The target is peptidoglycan-associated lipoprotein from Alteromonadaceae.

Target sequence: MQLNKIFKGLVIALPVLTMMACSSTDETAAKAASEESRIAQEQAQADRKAQEARDSMVETGTVNPVMTPAEEMQQQLNALENNQLVYFDFDRASISSDFYNILDQHAAFLVKNIGQSIVIEGHCDSRGTPEYNIALGESRAKSVQTYLLNAGVSASQISVVSYGEEKPVNNDSSEAAFAENRRGVLVYQ

Starting nanobody, numbered sequentially rather than by an antibody scheme: QVKLQESGGGLVQPGGSLRLSCASSVPLSRFNNLGWYRQAPGKQRELVAGILGPVMTAYADSVKGRFTISRDDAKNTVFLQMNSLTTEDTAVYYCNARSFRRGVVYDYWGQGTQVTVSS

Modelled complex:
Amino acid sequence: MQLNKIFKGLVIALPVLTMMACSSTDETAAKAASEESRIAQEQAQADRKAQEARDSMVETGTVNPVMTPAEEMQQQLNALENNQLVYFDFDRASISSDFYNILDQHAAFLVKNIGQSIVIEGHCDSRGTPEYNIALGESRAKSVQTYLLNAGVSASQISVVSYGEEKPVNNDSSEAAFAENRRGVLVYQ
Amino acid sequence: QVKLQESGGGLVQPGGSLRLSCASSVPLSRFNNLGWYRQAPGKQRELVAGILGPVMTAYADSVKGRFTISRDDAKNTVFLQMNSLTTEDTAVYYCNARSFRRGVVYDYWGQGTQVTVSS
């Protein structure tokens, strides 16, 4: 293939220019990337339209009658799942004010949907003993639980569990990785 | 599908600055975590800077004070401002977005942008 032979001299430019003929993996990858981009653009437009509708409903107080209550609940739950994490400082279980708005959104949803339950998972980085981190994870999960209870969520809707250090999301030994592991996770049932 | 596209890499002299951009095809609010990783030749990919949740940031010790991660939700873009660059910062830099849903971790990666610090 002619384009493959110039590949050495034009590596930076050729990814865009090599979408021709029956060439195999690069064309397939380019087609997949193009389709992925198109689908993502459609999703972004749908998300913007949904956000505009939500903003209008808040300003006017109108309810959109085209969705059933179950469909509305599922749409709200999907949005909340993008914000299910609370992060903690080293050796702390206190809730930073940076997470109050997130937790208030979860609380409002749970208050409105009394049949919905949630498990709060507490997690730690790997520093300290496993036994210490089980207790710290429990304290973290309980801090989130207490916040939700004070916001009006029913105790029957909330369970807590600690995983201590046993379920890291980043196994590196850097402070950045440790910060990612020090978390509370709001898992809807 | 989610697509992340990095830009802003290149060749720079020691002491110089670069600003990396990562354009997302979806709103950044769809993700729990946003980050920049880097991989130098022969080394493992490492988390350099992250935005954890809405505003909490974390940095690798080697870049703290020199690098700043930020986001612009209106532009669906994540930035990495890199100042006081050294030859040890030479790497491919990758944008990462991470979602957590029902106990499953979903990672999305850009293709990477080369940063070369050399005199």

All structures and outcomes here are computed predictions, untested by experiment.

The first variant makes the replacement L52F in the binder's CDR2, where leucine rests against target Y87, A179 and E180. Computationally, the binder carrying L52F binds far more favorably than the starting design. F52 keeps the same partners, and binder R98 now also lies against target E180. The larger aromatic ring probably fills the space beside Y87 more completely. This variant becomes the template, the best design so far, on which new replacements are made.

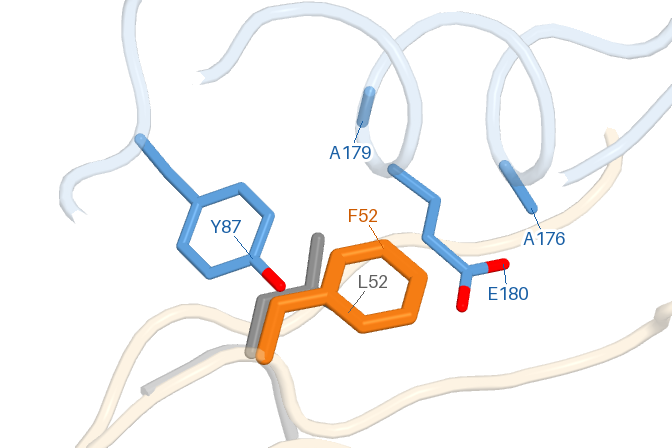
L52F, with the old side chain in gray, the new one in orange, and target Y87, A176, A179 and E180 in blue. Each close-up shows one of several predicted models, with close polar atoms joined by dashes; the text follows the consensus of the predictions, so the two can differ.

P54L and R102N come together. In CDR2, P54 sits against target F99 and I102, while R102 in CDR3 forms a salt bridge with target E81. This variant is predicted to be about as strong a binder as the template. Neither new residue holds a steady contact, the pose shifts, and binder R98 stops packing against target E180. Binder V55 reaches target F99, which may offset the losses. Neither replacement is kept.

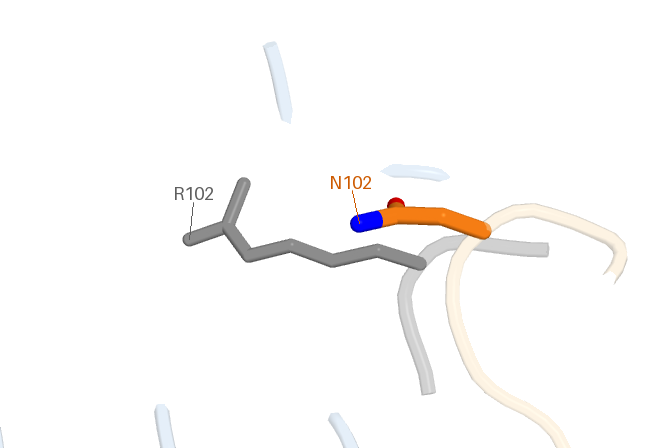
R102N, with the old binder laid onto the new pose and no target residue near enough to draw.

F100I changes a CDR3 ring that covers target L85 and V169. The modeled complex suggests that F100I leaves binding about where the template has it, so F100 stays. I100 reaches only L85, and the shifted binder loses the backbone hydrogen bond from its L47 to target D172, along with some packing against target F99 and E180. The contacts do not explain why these losses cost so little.

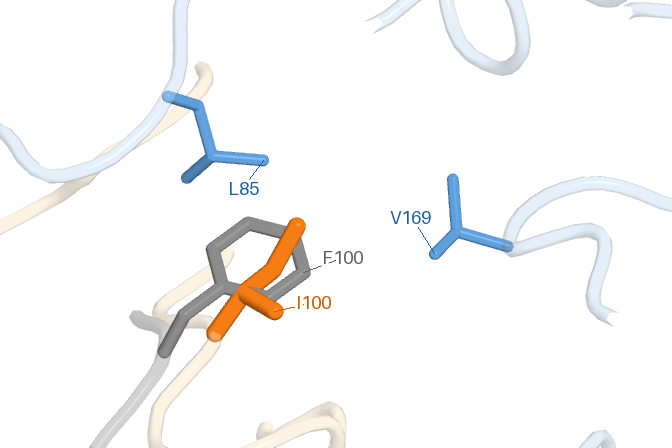
F100I beside target L85 and V169, with the old binder laid onto the new pose.

The next variant pairs N33A in CDR1 with Y59W in CDR2. N33 hydrogen bonds to target Y87 and E180, whereas Y59 only grazes target E175 and A176. In the computation, this binder compares unfavorably with the template and is set aside. A33 makes only faint contact with Y87 and E180, and W59 remains as peripheral as the tyrosine. A methyl side chain cannot supply the amide's hydrogen bonds, which is the likelier cause, though the replacements are not tested separately.

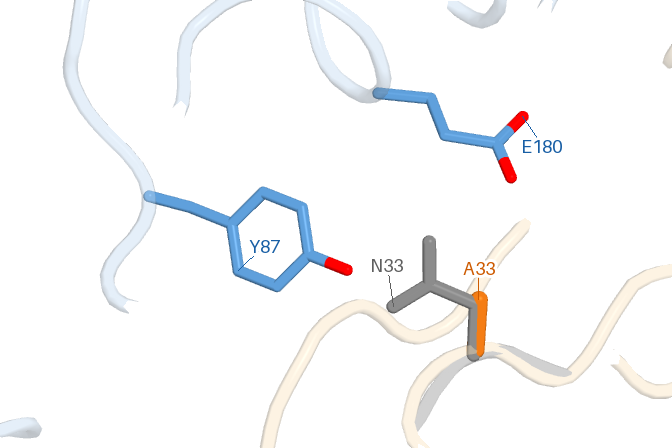
N33A beside target Y87 and E180, with the old binder laid onto the new pose.

F100I returns with R102Y, replacing both the ring on target L85 and V169 and the arginine paired with target E81. The variant's predicted binding is essentially no different from the template's. This time I100 reaches both L85 and V169, and Y102 hydrogen bonds to E81 and leans on target V187. Binder V105 gains contact with V169, while binder R98 loses its packing against target E180. The new interactions seem to make an even trade for the old, and the template stands.

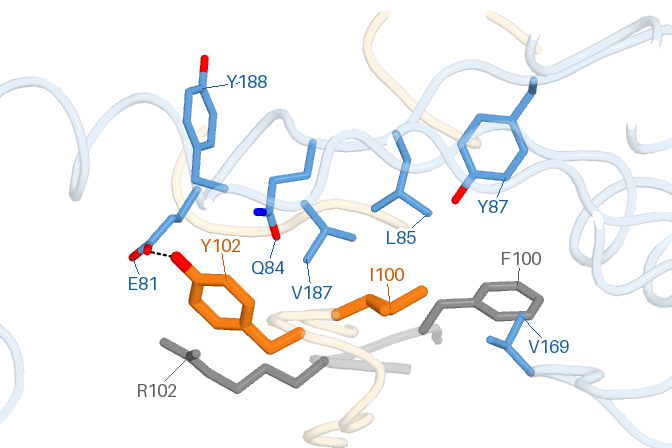
R102Y and F100I among target residues including E81, L85, V169 and V187.

F100K and R101T alter neighbors in CDR3, where F100 covers target L85 and V169 and R101 hydrogen bonds to target N82. Modeling suggests that the pair greatly loosens binding relative to the template, and it is dropped. No reliable pose emerges, so new contacts cannot be assigned. Placing a charged lysine on a hydrophobic patch that accepts phenylalanine or isoleucine is plausibly costly, although losing R101 may also matter.

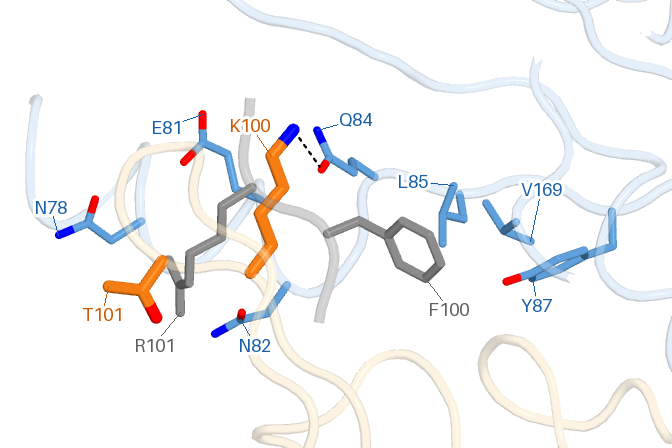
F100K and R101T with target residues including E81, N82, L85 and V169.

R98N acts alone on a CDR3 arginine that hydrogen bonds to the backbone of target V169 and lies against target E180 in a salt bridge. Computationally, the binder carrying R98N binds far less favorably than the template. It can no longer be placed on the target with confidence. Asparagine is short and neutral, so it probably lacks both the reach and the charge to engage E180. The template keeps R98.

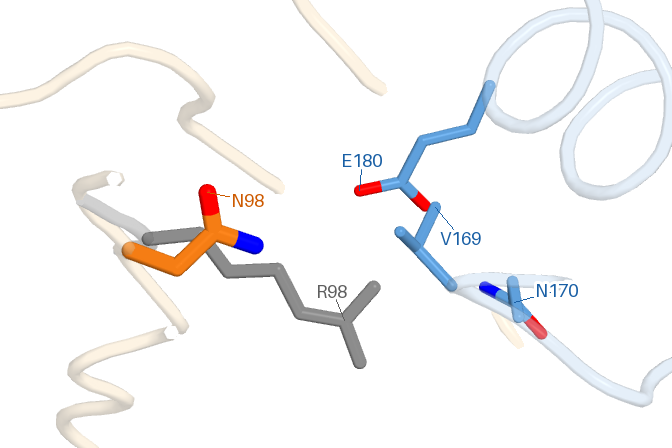
R98N near target V169, N170 and E180, with the variant laid onto the earlier design's pose.

F52L with Y59R restores leucine at the site against target Y87, A179 and E180, and changes the tyrosine that skims target E175 and A176. This variant is predicted to be a much weaker binder than the template and is not kept. Its binding geometry is uncertain. Giving up the ring likely accounts for part of the decline, but the starting design has a defined interface with L52, so R59 may add a penalty of its own.

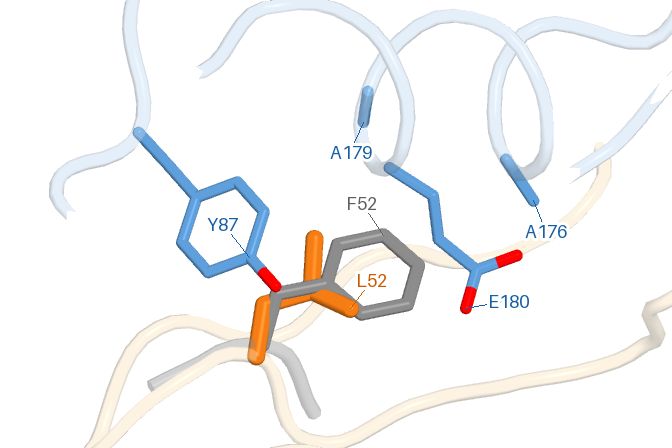
F52L with target Y87, A176, A179 and E180.

F31H is combined with R102Y. F31 in CDR1 has no lasting target contact, and R102 pairs with target E81. The modeled complex suggests that these replacements loosen binding versus the template, which stays as it is. H31 only brushes target N82, and Y102 rests against E81 without the salt bridge or the hydrogen bond and V187 contact it makes alongside I100. Because R102Y is tolerated in that earlier pairing, the cause could be F31H, the poorer placement of the tyrosine, or both.

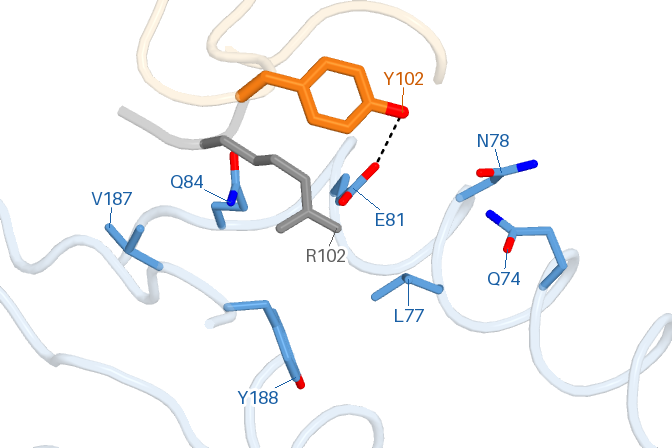
R102Y among target residues including L77, E81, V187 and Y188.

R30I and R98K replace two arginines. R30 in CDR1 lightly touches target N82, while R98 engages target E180 and the V169 backbone. Computationally, the binder carrying both binds more favorably than the template. In a shifted pose, I30 meets target M57, and K98 lies along V169 while keeping the salt bridge to E180. The hydrogen bond to V169 goes, as does the salt bridge from binder R102 to target E81. Lysine apparently preserves the charge and reach that matter at 98, but neither replacement can claim the gain alone. Both enter the template.

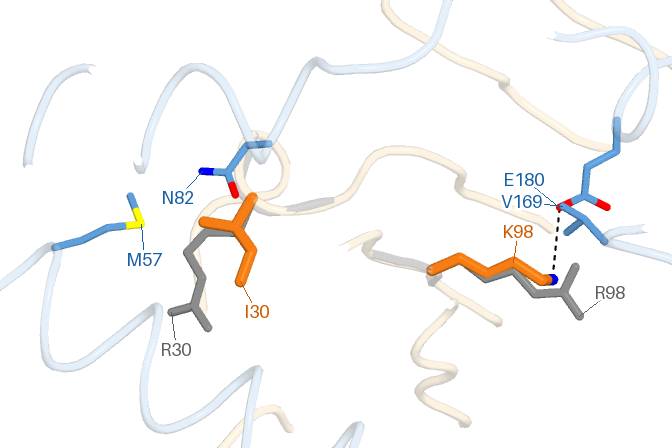
R98K and R30I with target M57, N82, V169 and E180, the old binder laid onto the new pose.

K98H and Y106L both fall in CDR3, where K98 contacts target V169 and E180 and Y106 has no consistent partner. The variant is predicted to be a far weaker binder than the template and is discarded. The prediction settles on no trustworthy pose. Histidine is shorter than lysine and mostly uncharged at neutral pH, so loss of the E180 salt bridge is a reasonable explanation, with the share due to Y106L unknown.

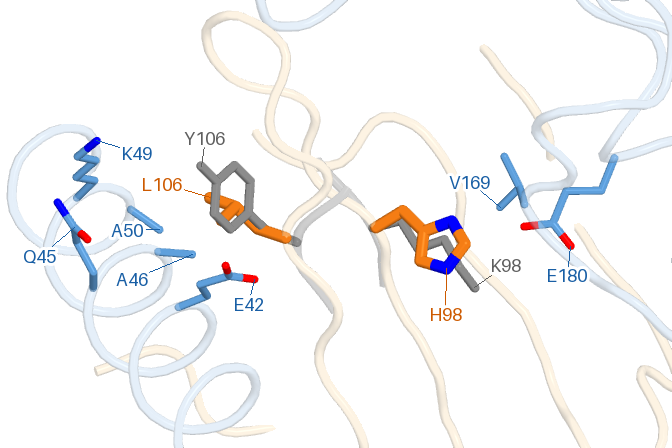
Y106L and K98H with target residues including E42, A46, V169 and E180.

I30N puts a polar amide in place of the isoleucine touching target M57. The modeled complex suggests that I30N does not appreciably change binding versus the template. N30 leaves M57 and just grazes target N82, so the M57 contact appears to be worth little. The template retains I30.

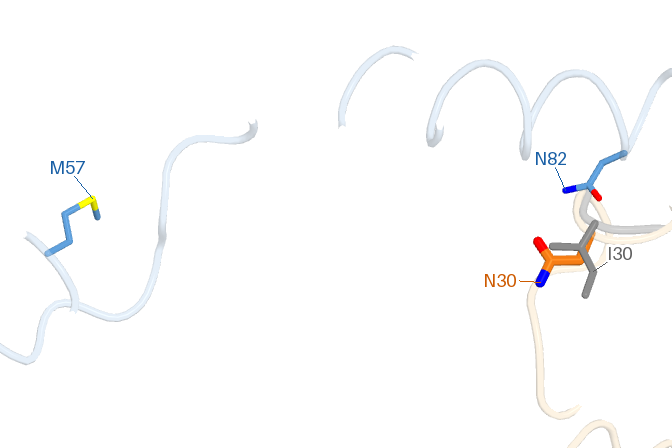
I30N with target M57 and N82.

I30A and K98Q change that same isoleucine and the lysine lying against target V169 and E180. In the computation, this binder compares very unfavorably with the template and is not carried forward. A30 scarcely reaches target N82, and Q98 offers E180 a hydrogen bond in place of a salt bridge. The pose moves, and binder N33 loses its own hydrogen bond to E180. Since position 30 tolerates asparagine, the missing charge at 98 is the likelier cause, consistent with the N98 and H98 variants.

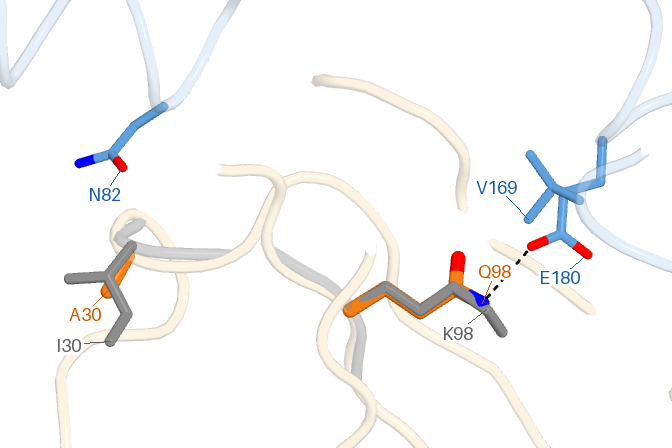
K98Q and I30A with target N82, V169 and E180, the old binder laid onto the new pose.

G53L and Y59L place leucines in CDR2, where G53 sits at the edge of target Y87 and Y59 skims target E175 and A176. This variant is expected to be a much weaker binder than the template, so neither is kept. Both leucines make only marginal contact, the binder shifts, and its P54 comes away from target I102. The loop may need glycine's small size or backbone freedom next to F52. However, every variant that changes Y59 also fares worse, so the cause remains open.

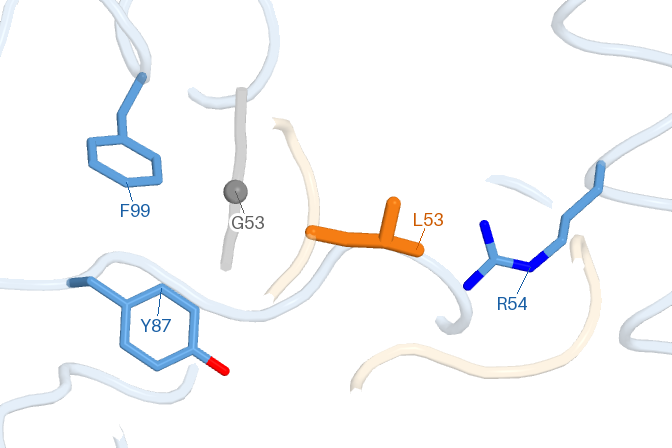
G53L with target R54, Y87 and F99.

P54K with V55P moves the CDR2 proline along by a position. In the template, P54 contacts target F99 and I102, and V55 contacts target D98. Modeling suggests that the pair leaves binding roughly unchanged, and the template stands. K54 now lies against target N83, while P55 covers both D98 and F99. As in the variant with L54, position 55 takes over the F99 contact, which may explain the tolerance.

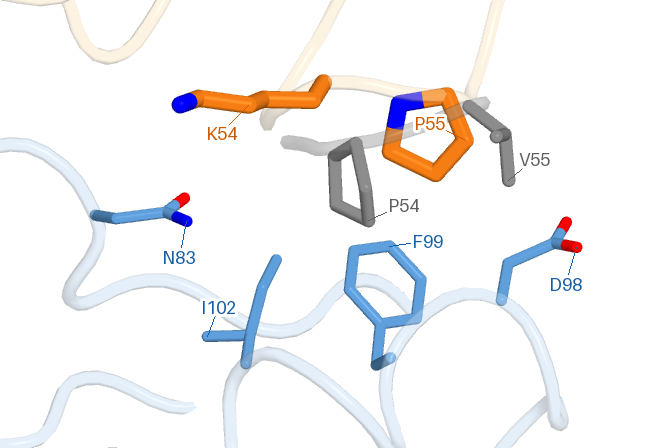
P54K and V55P with target N83, D98, F99 and I102.

F52G is paired with V104W. F52 rests on target Y87, A179 and E180, while V104 in CDR3 has no stable target contact. Computationally, the binder carrying them binds far less favorably than the template and is set aside. No dependable pose is found. Glycine probably leaves a cavity where the ring sits, in line with the preference for phenylalanine over leucine, though a penalty from the bulky W104 cannot be excluded.

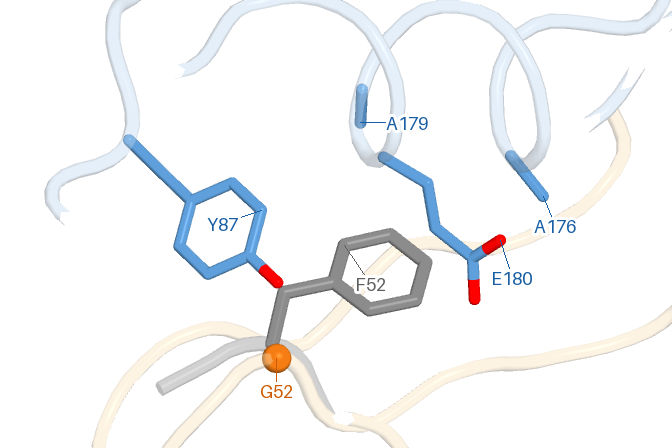
F52G with target Y87, A176, A179 and E180.

F52L and F100T replace the ring on target Y87, A179 and E180 and the ring on target Q84, L85 and V169. The variant is predicted to be a weaker binder than the template, which keeps both phenylalanines. L52 holds the same partners, but T100 reaches only L85. As the pose shifts, binder M56 loses target A179 and binder L47 gains target E180. Reduced hydrophobic coverage is a likely reason, although the earlier comparison at 52 suggests that leucine alone could account for the decline.

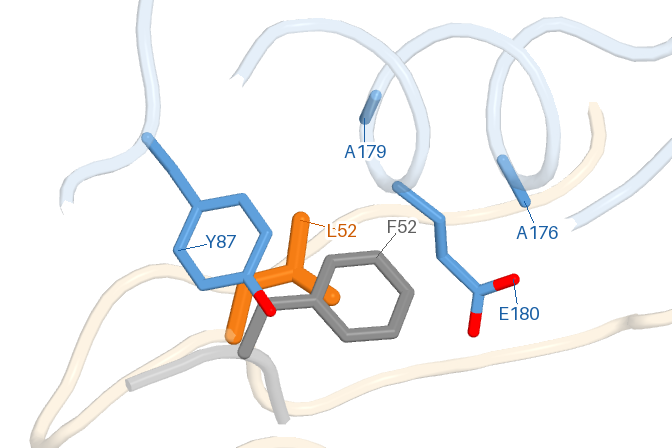
F52L beside target Y87, A176, A179 and E180.

P27L in CDR1 and V104E in CDR3 change residues that have no persistent contact with the target. The modeled complex suggests that together they tighten binding versus the template. L27 makes a backbone hydrogen bond with target Q43, and E104 forms a salt bridge with target K31. In the adjusted pose, binder V2 and V26 lie against target I39, and V2 makes a backbone hydrogen bond with target E36. The gain probably comes from engaging this helical stretch of the target, though the two contributions are not separated. Both replacements are kept.

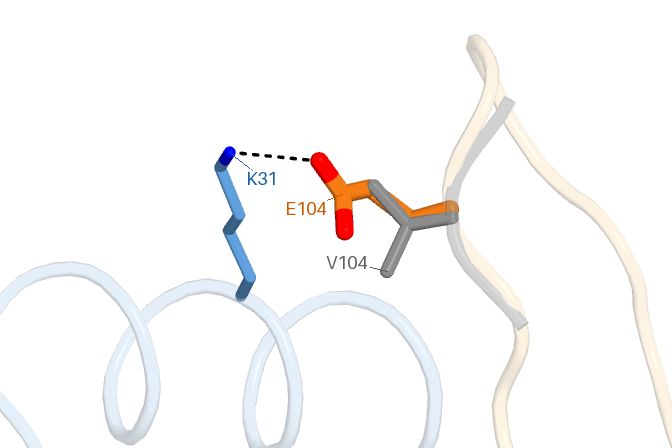
V104E beside target K31, with the old binder laid onto the new pose.

The best design overall carries P27L, R30I, L52F, R98K and V104E. It is predicted to bind far better than the starting nanobody, with a confidently modeled interface.

Final sequence: QVKLQESGGGLVQPGGSLRLSCASSVLLSIFNNLGWYRQAPGKQRELVAGIFGPVMTAYADSVKGRFTISRDDAKNTVFLQMNSLTTEDTAVYYCNAKSFRRGEVYDYWGQGTQVTVSS

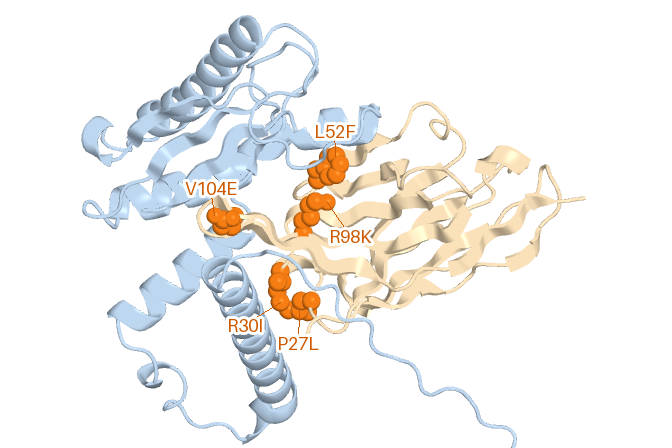
The whole final complex, with the target in pale blue, the binder in pale orange, and side chains that differ from the start as orange spheres.

The predictions favor a binder centered on target Y87 and E180. The clearest preferences, each backed by a single replacement, lie at binder positions 52 and 98. Position 52 does best with an aromatic ring against target Y87, A179 and E180, and position 98 with a long, positive side chain, lysine or arginine, paired with E180. Paired replacements give weaker support for a hydrogen-bonding amide at binder 33 and a sizable hydrophobic residue, phenylalanine or isoleucine, at binder 100 over target L85 and V169.

Around this core, the predictions favor leucine at binder 27 together with glutamate at 104, which extend the interface along the target from K31 to Q43. Binder positions 30, 54, 55 and 102 are more forgiving, in some cases apparently because other contacts compensate. The changes to avoid are neutral residues at 98 and smaller residues at 52. Variants with alanine at 33, a polar or charged residue at 100, leucine at 53 or a replacement of Y59 are also disfavored, though each of these is seen only alongside another change.